The target is a SET domain-containing protein-lysine N-methyltransferase from Verrucomicrobiota, possibly just one domain of it.

Target sequence: MLLIQARVQPSPIHGMGLFAVVPIPKGAPVWRFVTGFDQAFSPTQVAAWPETAQAHVRWFGFISRETGQIILSGDTACFMNHAADPNTGAPPDVRLPVTTVALRDIRAGEEITCDYHAFDDDAERKLGRGDGSAETNLL

Starting minibinder: SQRFGKGVTAEEFAALFRMTAQMMLSNPQYREANLNMLREKYEQSKDFDDAESRLYRELIEEVEAAQ

The predicted pose of the binder on its target:
Amino acid sequence: MLLIQARVQPSPIHGMGLFAVVPIPKGAPVWRFVTGFDQAFSPTQVAAWPETAQAHVRWFGFISRETGQIILSGDTACFMNHAADPNTGAPPDVRLPVTTVALRDIRAGEEITCDYHAFDDDAERKLGRGDGSAETNLL
Amino acid sequence: SQRFGKGVTAEEFAALFRMTAQMMLSNPQYREANLNMLREKYEQSKDFDDAESRLYRELIEEVEAAQ
């Protein structure tokens, strides 16, 4: 679940992106998994679904590097774009009950970004990089 | 290669996000808590009067009408 005010807007990175509505201070909680609001499915569960439901979680979800589960956010967090120098990432204190914090101050109207390689086991396929010679946006 | 849904139009976003919302609202254990979270997201976004804010309102109204 997004813990900050954000909007989905056209992105200069690619397609649609996620944008701050208000300033987000450095260290602020941005996202955490909320049981029931966000969904976690085993790969075995998803493999048994209708093809349209499998396509949906492949498009909007991610594969947790920590658990191997398919995570589907209950809100627009799935529109957060990848950047190599993101403004969000892992908390400095792993005991915090959040997965993602602001790494620096984020201005109102600034695009919110993360590093897909840090958490998504499907990152390389989503980013379309085979050899690292070209940057590819998934939008 | 797999595409994340970031290349969608506002209309395509609404259609695809409705499937996510149906999954989230189908579990009776979390339905009321999730509905309250959607109400909060609507209140935060309603003044923009965009595809996202209208989607939240429509989902809330559909759930309330079915109860």

Every structure and outcome here is computed; none comes from measurement.

In the starting design, our current lead, helix 1's Phe17 rests against the target's Asp75, while helix 2's Asn34 hydrogen-bonds to the backbone of the target's Gly36. Does F17Y with N34Y gain or lose predicted affinity? It loses a great deal. No reliable pose emerges, perhaps because tyrosine cannot fit where the small asparagine does.

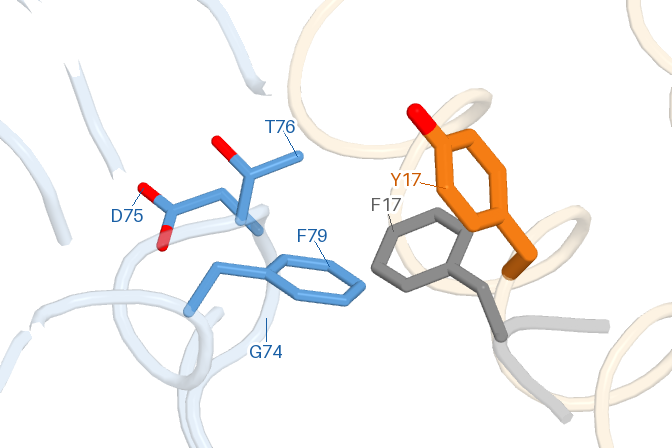
F17Y near the target's Asp75 and Phe79, with the old side chain gray, the new one orange and target residues blue. These views use one predicted model apiece and draw its polar contacts as dashes; the text follows the consensus of the predictions, so the two can differ.

On helix 2, Lys41 forms a salt bridge with the target's Asp75, and Phe48 lies against its Arg7 and Val21. What affinity change is expected from K41L with F48H? A large decrease. The model cannot place the binder confidently, and leucine's inability to pair with aspartate may contribute.

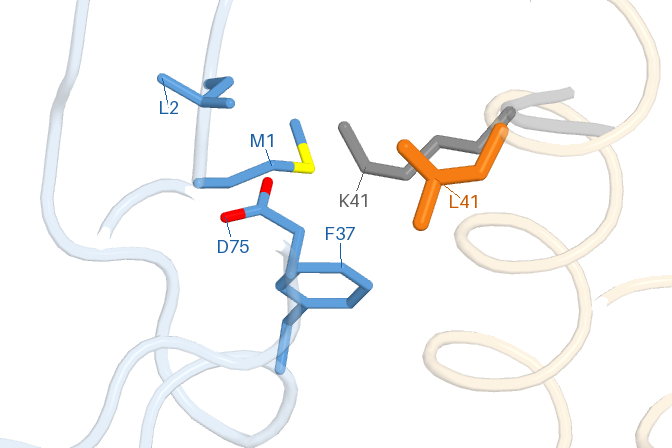
K41L laid onto the earlier pose, near the target's Phe37 and Asp75.

Helix 1's Thr20 hydrogen-bonds to the target's His56 and touches its Leu72 and Gly74. Does T20R, with N34Y again replacing the partner of the target's Gly36, predict a stronger, weaker or unchanged binder? Much weaker. The pose is uncertain; both mutations add bulk where space may be short.

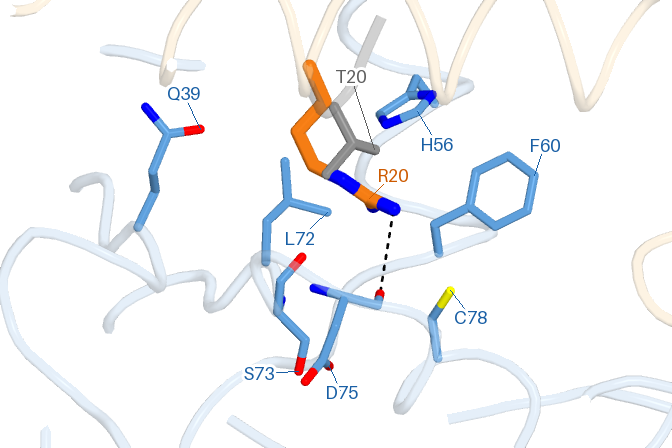
T20R near the target's His56, Leu72 and Asp75.

Leu16 in helix 1 touches the target's Phe60 and bonds through its backbone to the target's His56; Met37 in helix 2 meets the target's Met1 and Phe37. Do L16F and M37F compromise recognition? No, predicted recognition improves greatly. In a shifted pose, Phe16 spans the target's His56, Phe60, Asp75 and Cys78, and the binder's Phe37 adds the target's Val34 to its contacts. The rings probably bury more surface, though their shares cannot be separated. Both enter the current lead.

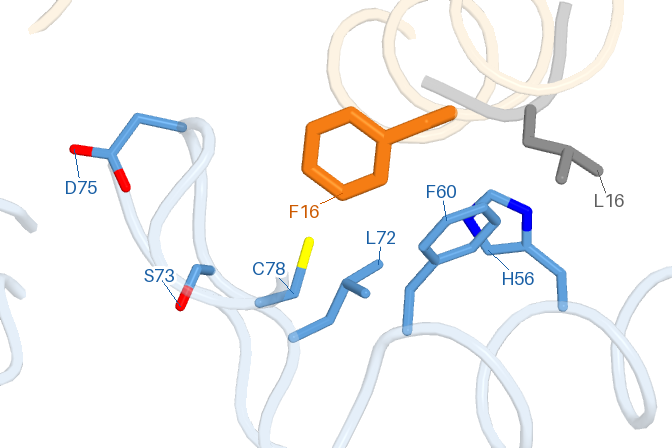
L16F near the target's His56, Phe60 and Cys78.

Helix 2's Gln44 touches the target's Gln5. Helix 3's Glu52 pairs with the target's Arg7 and bonds to its Val8 backbone. Should you prioritize Q44H with E52L? There is no particular reason to; predicted binding is about the same. His44 keeps its neighbour, while Leu52 trades its polar bonds for contact with the target's Thr76, which may compensate.

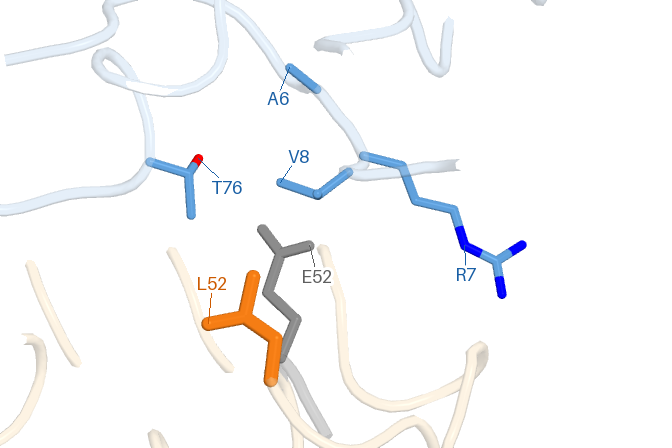
E52L near the target's Arg7, Val8 and Thr76.

Phe16 covers the patch around the target's Phe60, and helix 2's Tyr30 lies along the target's Thr35 and Gly36. Is F16N with Y30Q predicted to be beneficial, detrimental or neutral? Strongly detrimental. Asn16 loses the target's Asp75 and Cys78, and Gln30 loses its Thr35. These amides may cover the surface too poorly.

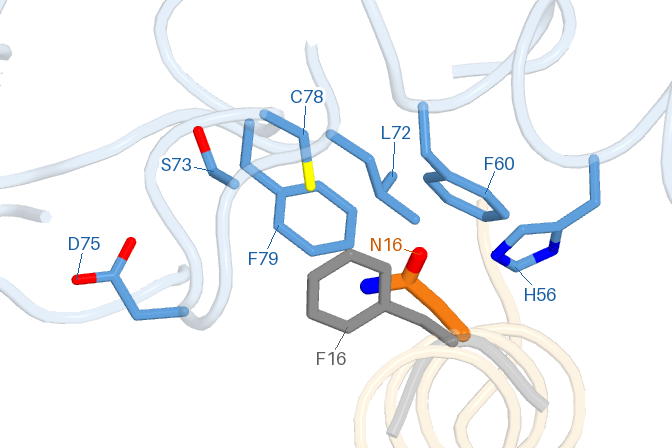
F16N near the target's His56, Phe60 and Cys78.

Helix 1's Met19 leans on the target's Ala53 and His56, and Phe48 on its Arg7 and Val21. Does predicted affinity rise or fall with M19Q and F48R? It falls sharply. No dependable pose is found. Glutamine may be too polar for its site, and Arg48 could repel the target's Arg7.

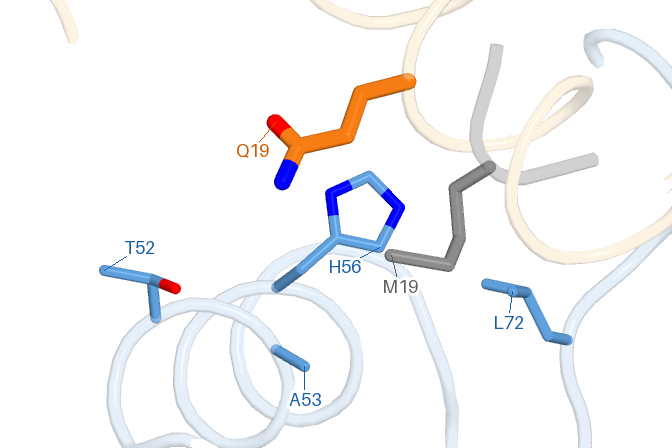
M19Q near the target's Ala53 and His56.

Helix 1's Glu12 only grazes the target's Trp59 and Phe60. What is expected of E12K combined with F48V, which removes the ring beside the target's Arg7 and Val21? No change to speak of. Lys12 settles against the target's Trp59, while Val48 hardly reaches its Arg7. Either the ring is dispensable or the lysine makes up for it.

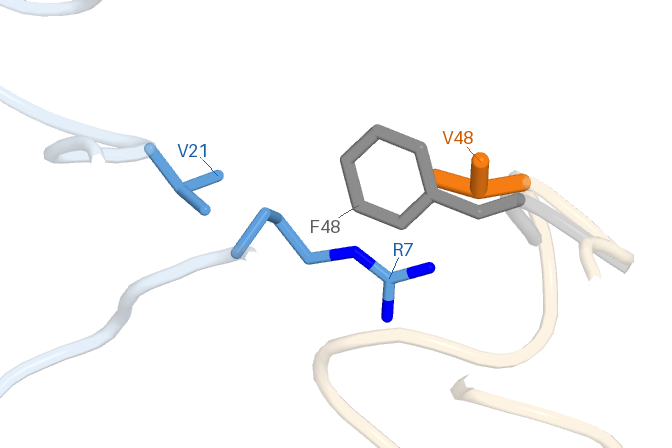
F48V near the target's Arg7 and Val21.

Thr20 now touches the target's Gly74, and Tyr30 its Thr35 and Gly36. Would you sort T20R with Y30R as stronger, weaker or unchanged? Much weaker, by prediction. Arg20 reaches the target's Leu72 and Ser73, but Arg30 loses its Thr35, and the binder's Asn34 loses a hydrogen bond as the pose shifts. The long, charged side chains may unseat neighbouring contacts.

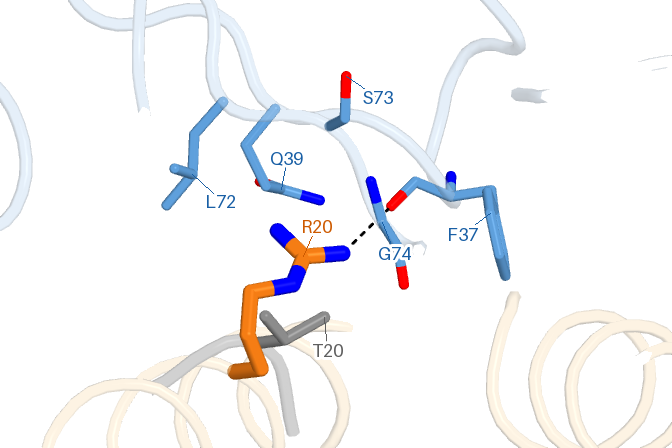
T20R near the target's Leu72, Ser73 and Gly74.

Helix 2's Ser45 brushes the target's Arg7, which Phe48 also touches. Do S45D and F48W compromise recognition? Yes, predicted recognition suffers badly. Asp45 gains a salt bridge to that arginine, but Trp48 loses the target's Val21 and the pose moves. The contacts do not fully explain the drop, and a new salt bridge evidently guarantees nothing.

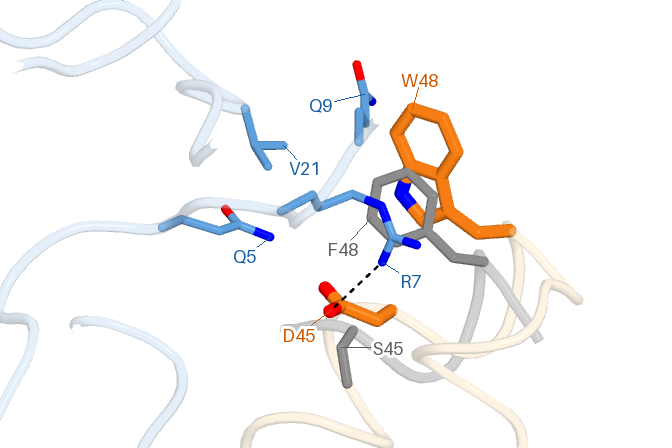
F48W and S45D near the target's Arg7 and Val21.

Lys41 pairs with the target's Asp75 and bonds to its Leu2 backbone, while Asp50, in a binder loop, pairs with the target's Arg7. Does K41N with D50P deserve priority? No; predicted binding falls steeply. The candidate has no trustworthy pose, plausibly because two salt bridges go at once and proline constrains the loop.

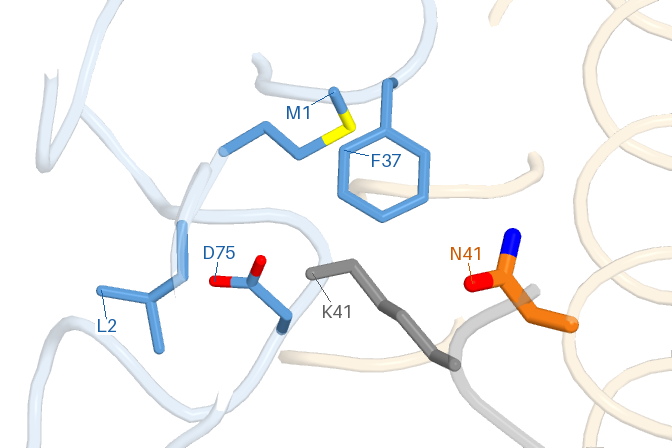
K41N laid onto the earlier pose, near the target's Leu2 and Asp75.

The binder's terminal Ser1 skims the target's Leu139, and Glu52 engages its Arg7 and Val8. Which label suits S1E with E52R: beneficial, detrimental or neutral? Highly detrimental, in the model. Placement becomes uncertain. Since leucine at 52 is tolerated, repulsion from the target's Arg7 is a likelier cause than simply losing the salt bridge.

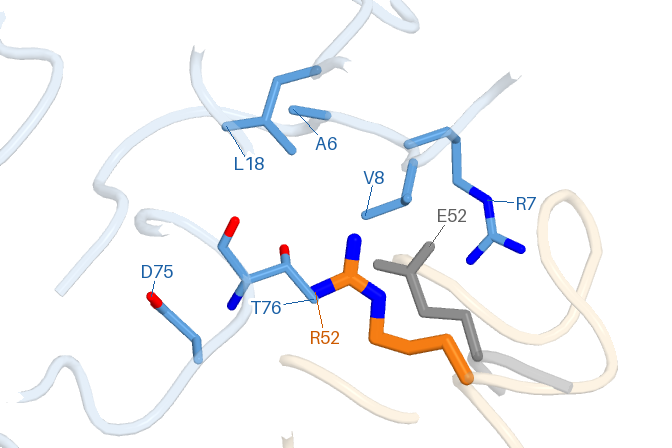
E52R laid onto the earlier pose, near the target's Arg7 and Val8.

In helix 1, Ala15 scarcely meets the target's His56, while Phe16 covers its His56, Phe60, Asp75 and Cys78. Does A15P with F16T gain or lose predicted affinity? It gains. Pro15 makes no lasting contact, and Thr16 touches the target's Phe60 and Phe79. The pose shifts: the binder's Gln2 forms a backbone hydrogen bond with the target's Ala84, and Arg3 meets the target's Ile13 and Ala83. This seating of the N-terminal loop may explain the gain, and position 16 evidently need not be aromatic. Both mutations join the current lead.

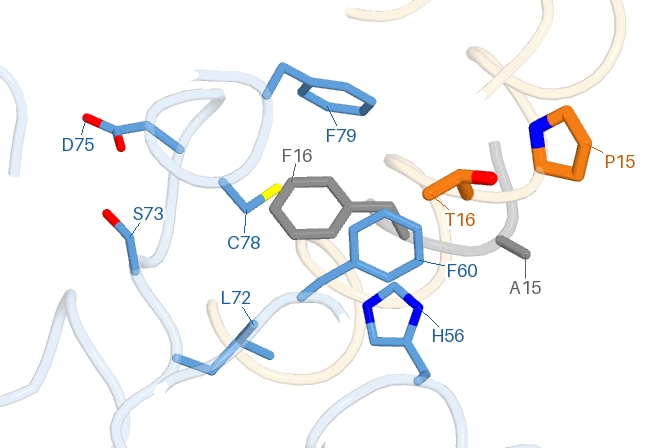
F16T and A15P near the target's His56, Phe60 and Phe79.

Gly5, in that loop, lightly touches the target's Ile13, His14 and Asn81, and Gln44 meets its Gln5. How is affinity expected to respond to G5S with Q44N? With a large decrease. Asn44 keeps its partner, but Ser5 has no stable contact, and the binder's Gln2 and Arg3 lose their new ones. The loop may need glycine's flexibility.

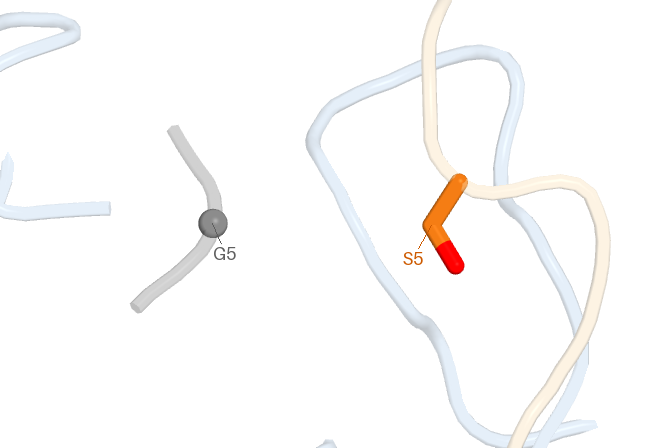
G5S, with the old binder laid onto the new pose and no target residue close enough to draw.

Helix 1's Ala10 grazes the target's Met16, and Glu52 bonds to its Val8 backbone. Does A10I with E52N make a stronger, weaker or unchanged binder? A weaker one, the model predicts. Asn52 preserves the bond, but Ile10 finds no steady partner. The binder's Gln2 and Arg3 again lose their contacts, possibly the cause of the decline.

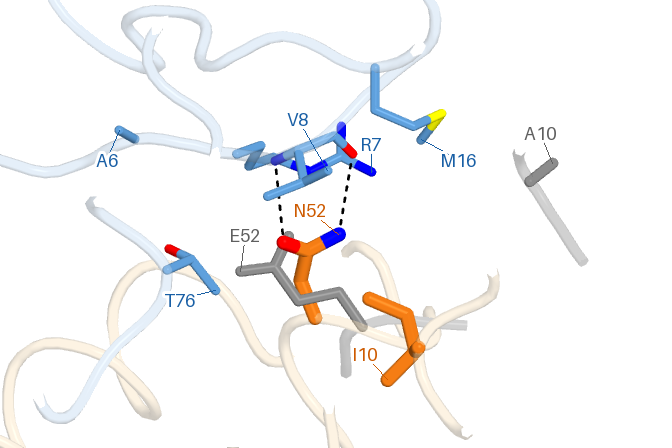
E52N and A10I near the target's Arg7, Val8 and Met16.

Gln2 bonds to the target's Ala84 backbone, whereas helix 1's Gln22 has no regular target contact. Do Q2E and Q22A compromise recognition? No, predicted recognition is essentially unaffected. Glu2 keeps the bond, presumably because it involves only backbone atoms, and Ala22 stays clear of the target.

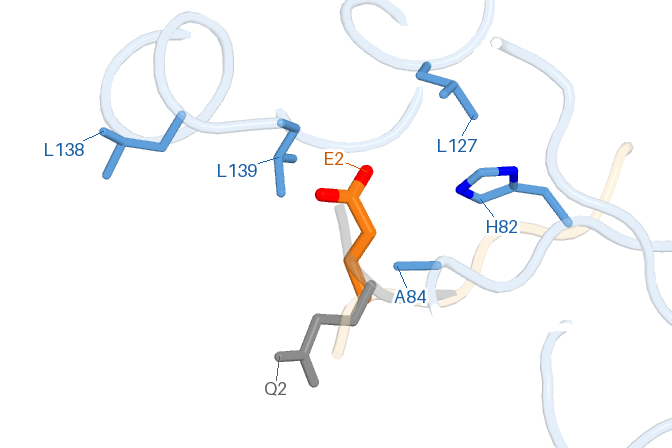
Q2E near the target's His82, Ala84 and Leu127.

Lys6, in the N-terminal loop, bonds to the backbone of the target's Trp59, Phe60 and Cys78, and Thr20 bonds to its His56. Is K6R with T20I worth prioritizing? Not especially; predicted binding hardly moves. Arg6 retains its position's bonds and adds others to the target's Gly61 and Tyr116. Ile20 loses the hydrogen bond but still touches the target's Gly74, while the binder's Gln2 and Arg3 switch partners. Gains and losses may cancel.

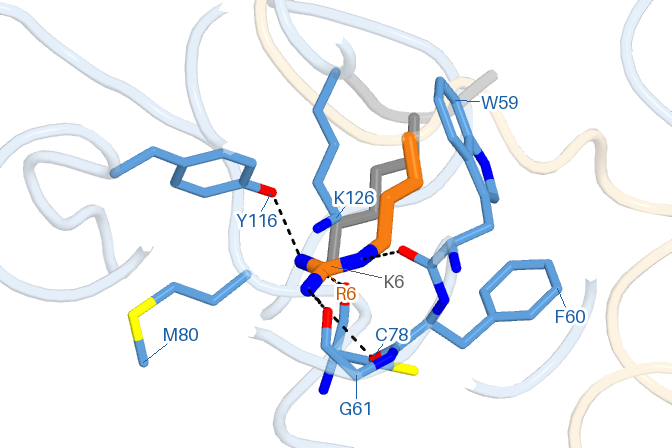
K6R near the target's Trp59, Phe60, Cys78 and Tyr116.

Met19 rests on the target's Ala53 and His56, and Phe48 on its Arg7. Would you predict M19A with F48L to be beneficial, detrimental or neutral? It comes out strongly detrimental. Leu48 keeps its contact, but Ala19 almost loses touch with the target, and the binder's Gln2 and Arg3 lose their partners. Removing methionine's bulk may destabilize the pose.

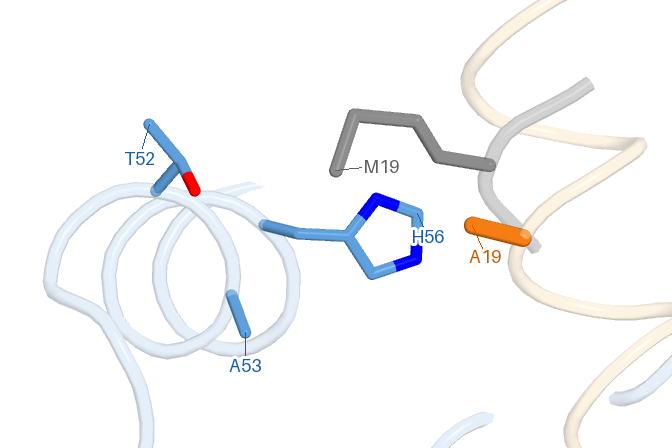
M19A near the target's Thr52, Ala53 and His56.

The best design overall carries A15P, L16T and M37F. It is predicted to bind far better than the start, with a confidently modelled interface.

Final design: SQRFGKGVTAEEFAPTFRMTAQMMLSNPQYREANLNFLREKYEQSKDFDDAESRLYRELIEEVEAAQ

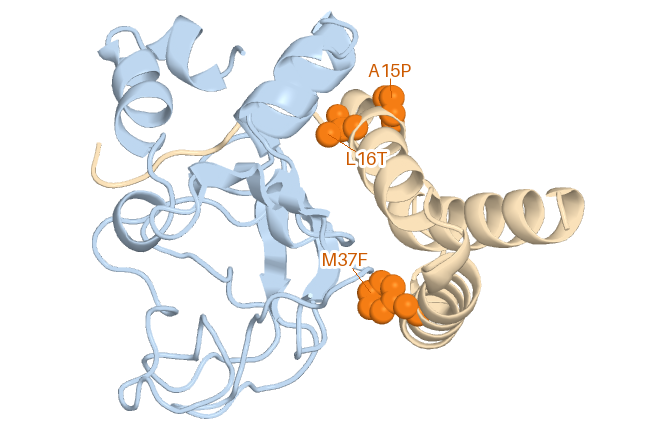
The final complex, with the target pale blue, the binder pale orange and side chains that differ from the start as orange spheres.

What does this target want? Because mutations come in pairs, the lessons for single positions are inferences. The predictions favor a well-seated N-terminal loop, with backbone bonds from binder positions 2, 4 and 8 to the target's Ala84, His82 and Met16. In that loop, the ring of Phe4 lies among the target's Trp59, Tyr116 and Leu127, position 5 stays glycine, and lysine or arginine at 6 donates hydrogen bonds to the target's backbone.

Along helix 1, they favor hydrophobic Phe13 and Phe17 against the target's Phe79, and methionines at 19, 23 and 24. Threonine at 16, alongside Pro15, fares best against the target's Phe60, and threonine or isoleucine suits 20. Helix 2 does best with Tyr30, Asn34 and Phe37 along the target's loop from Thr35 to Phe37, and with Lys41 retained. Acidic Asp50 complements the target's Arg7, while positions 2, 12 and 22 appear tolerant.

The predictions disfavor arginine at 20, tyrosine at 34, a small or polar residue at 19, and replacing Tyr30 or Lys41. They also argue against arginine at 48 or 52, facing the target's Arg7, and against changes that dislodge the N-terminal loop without giving it new partners.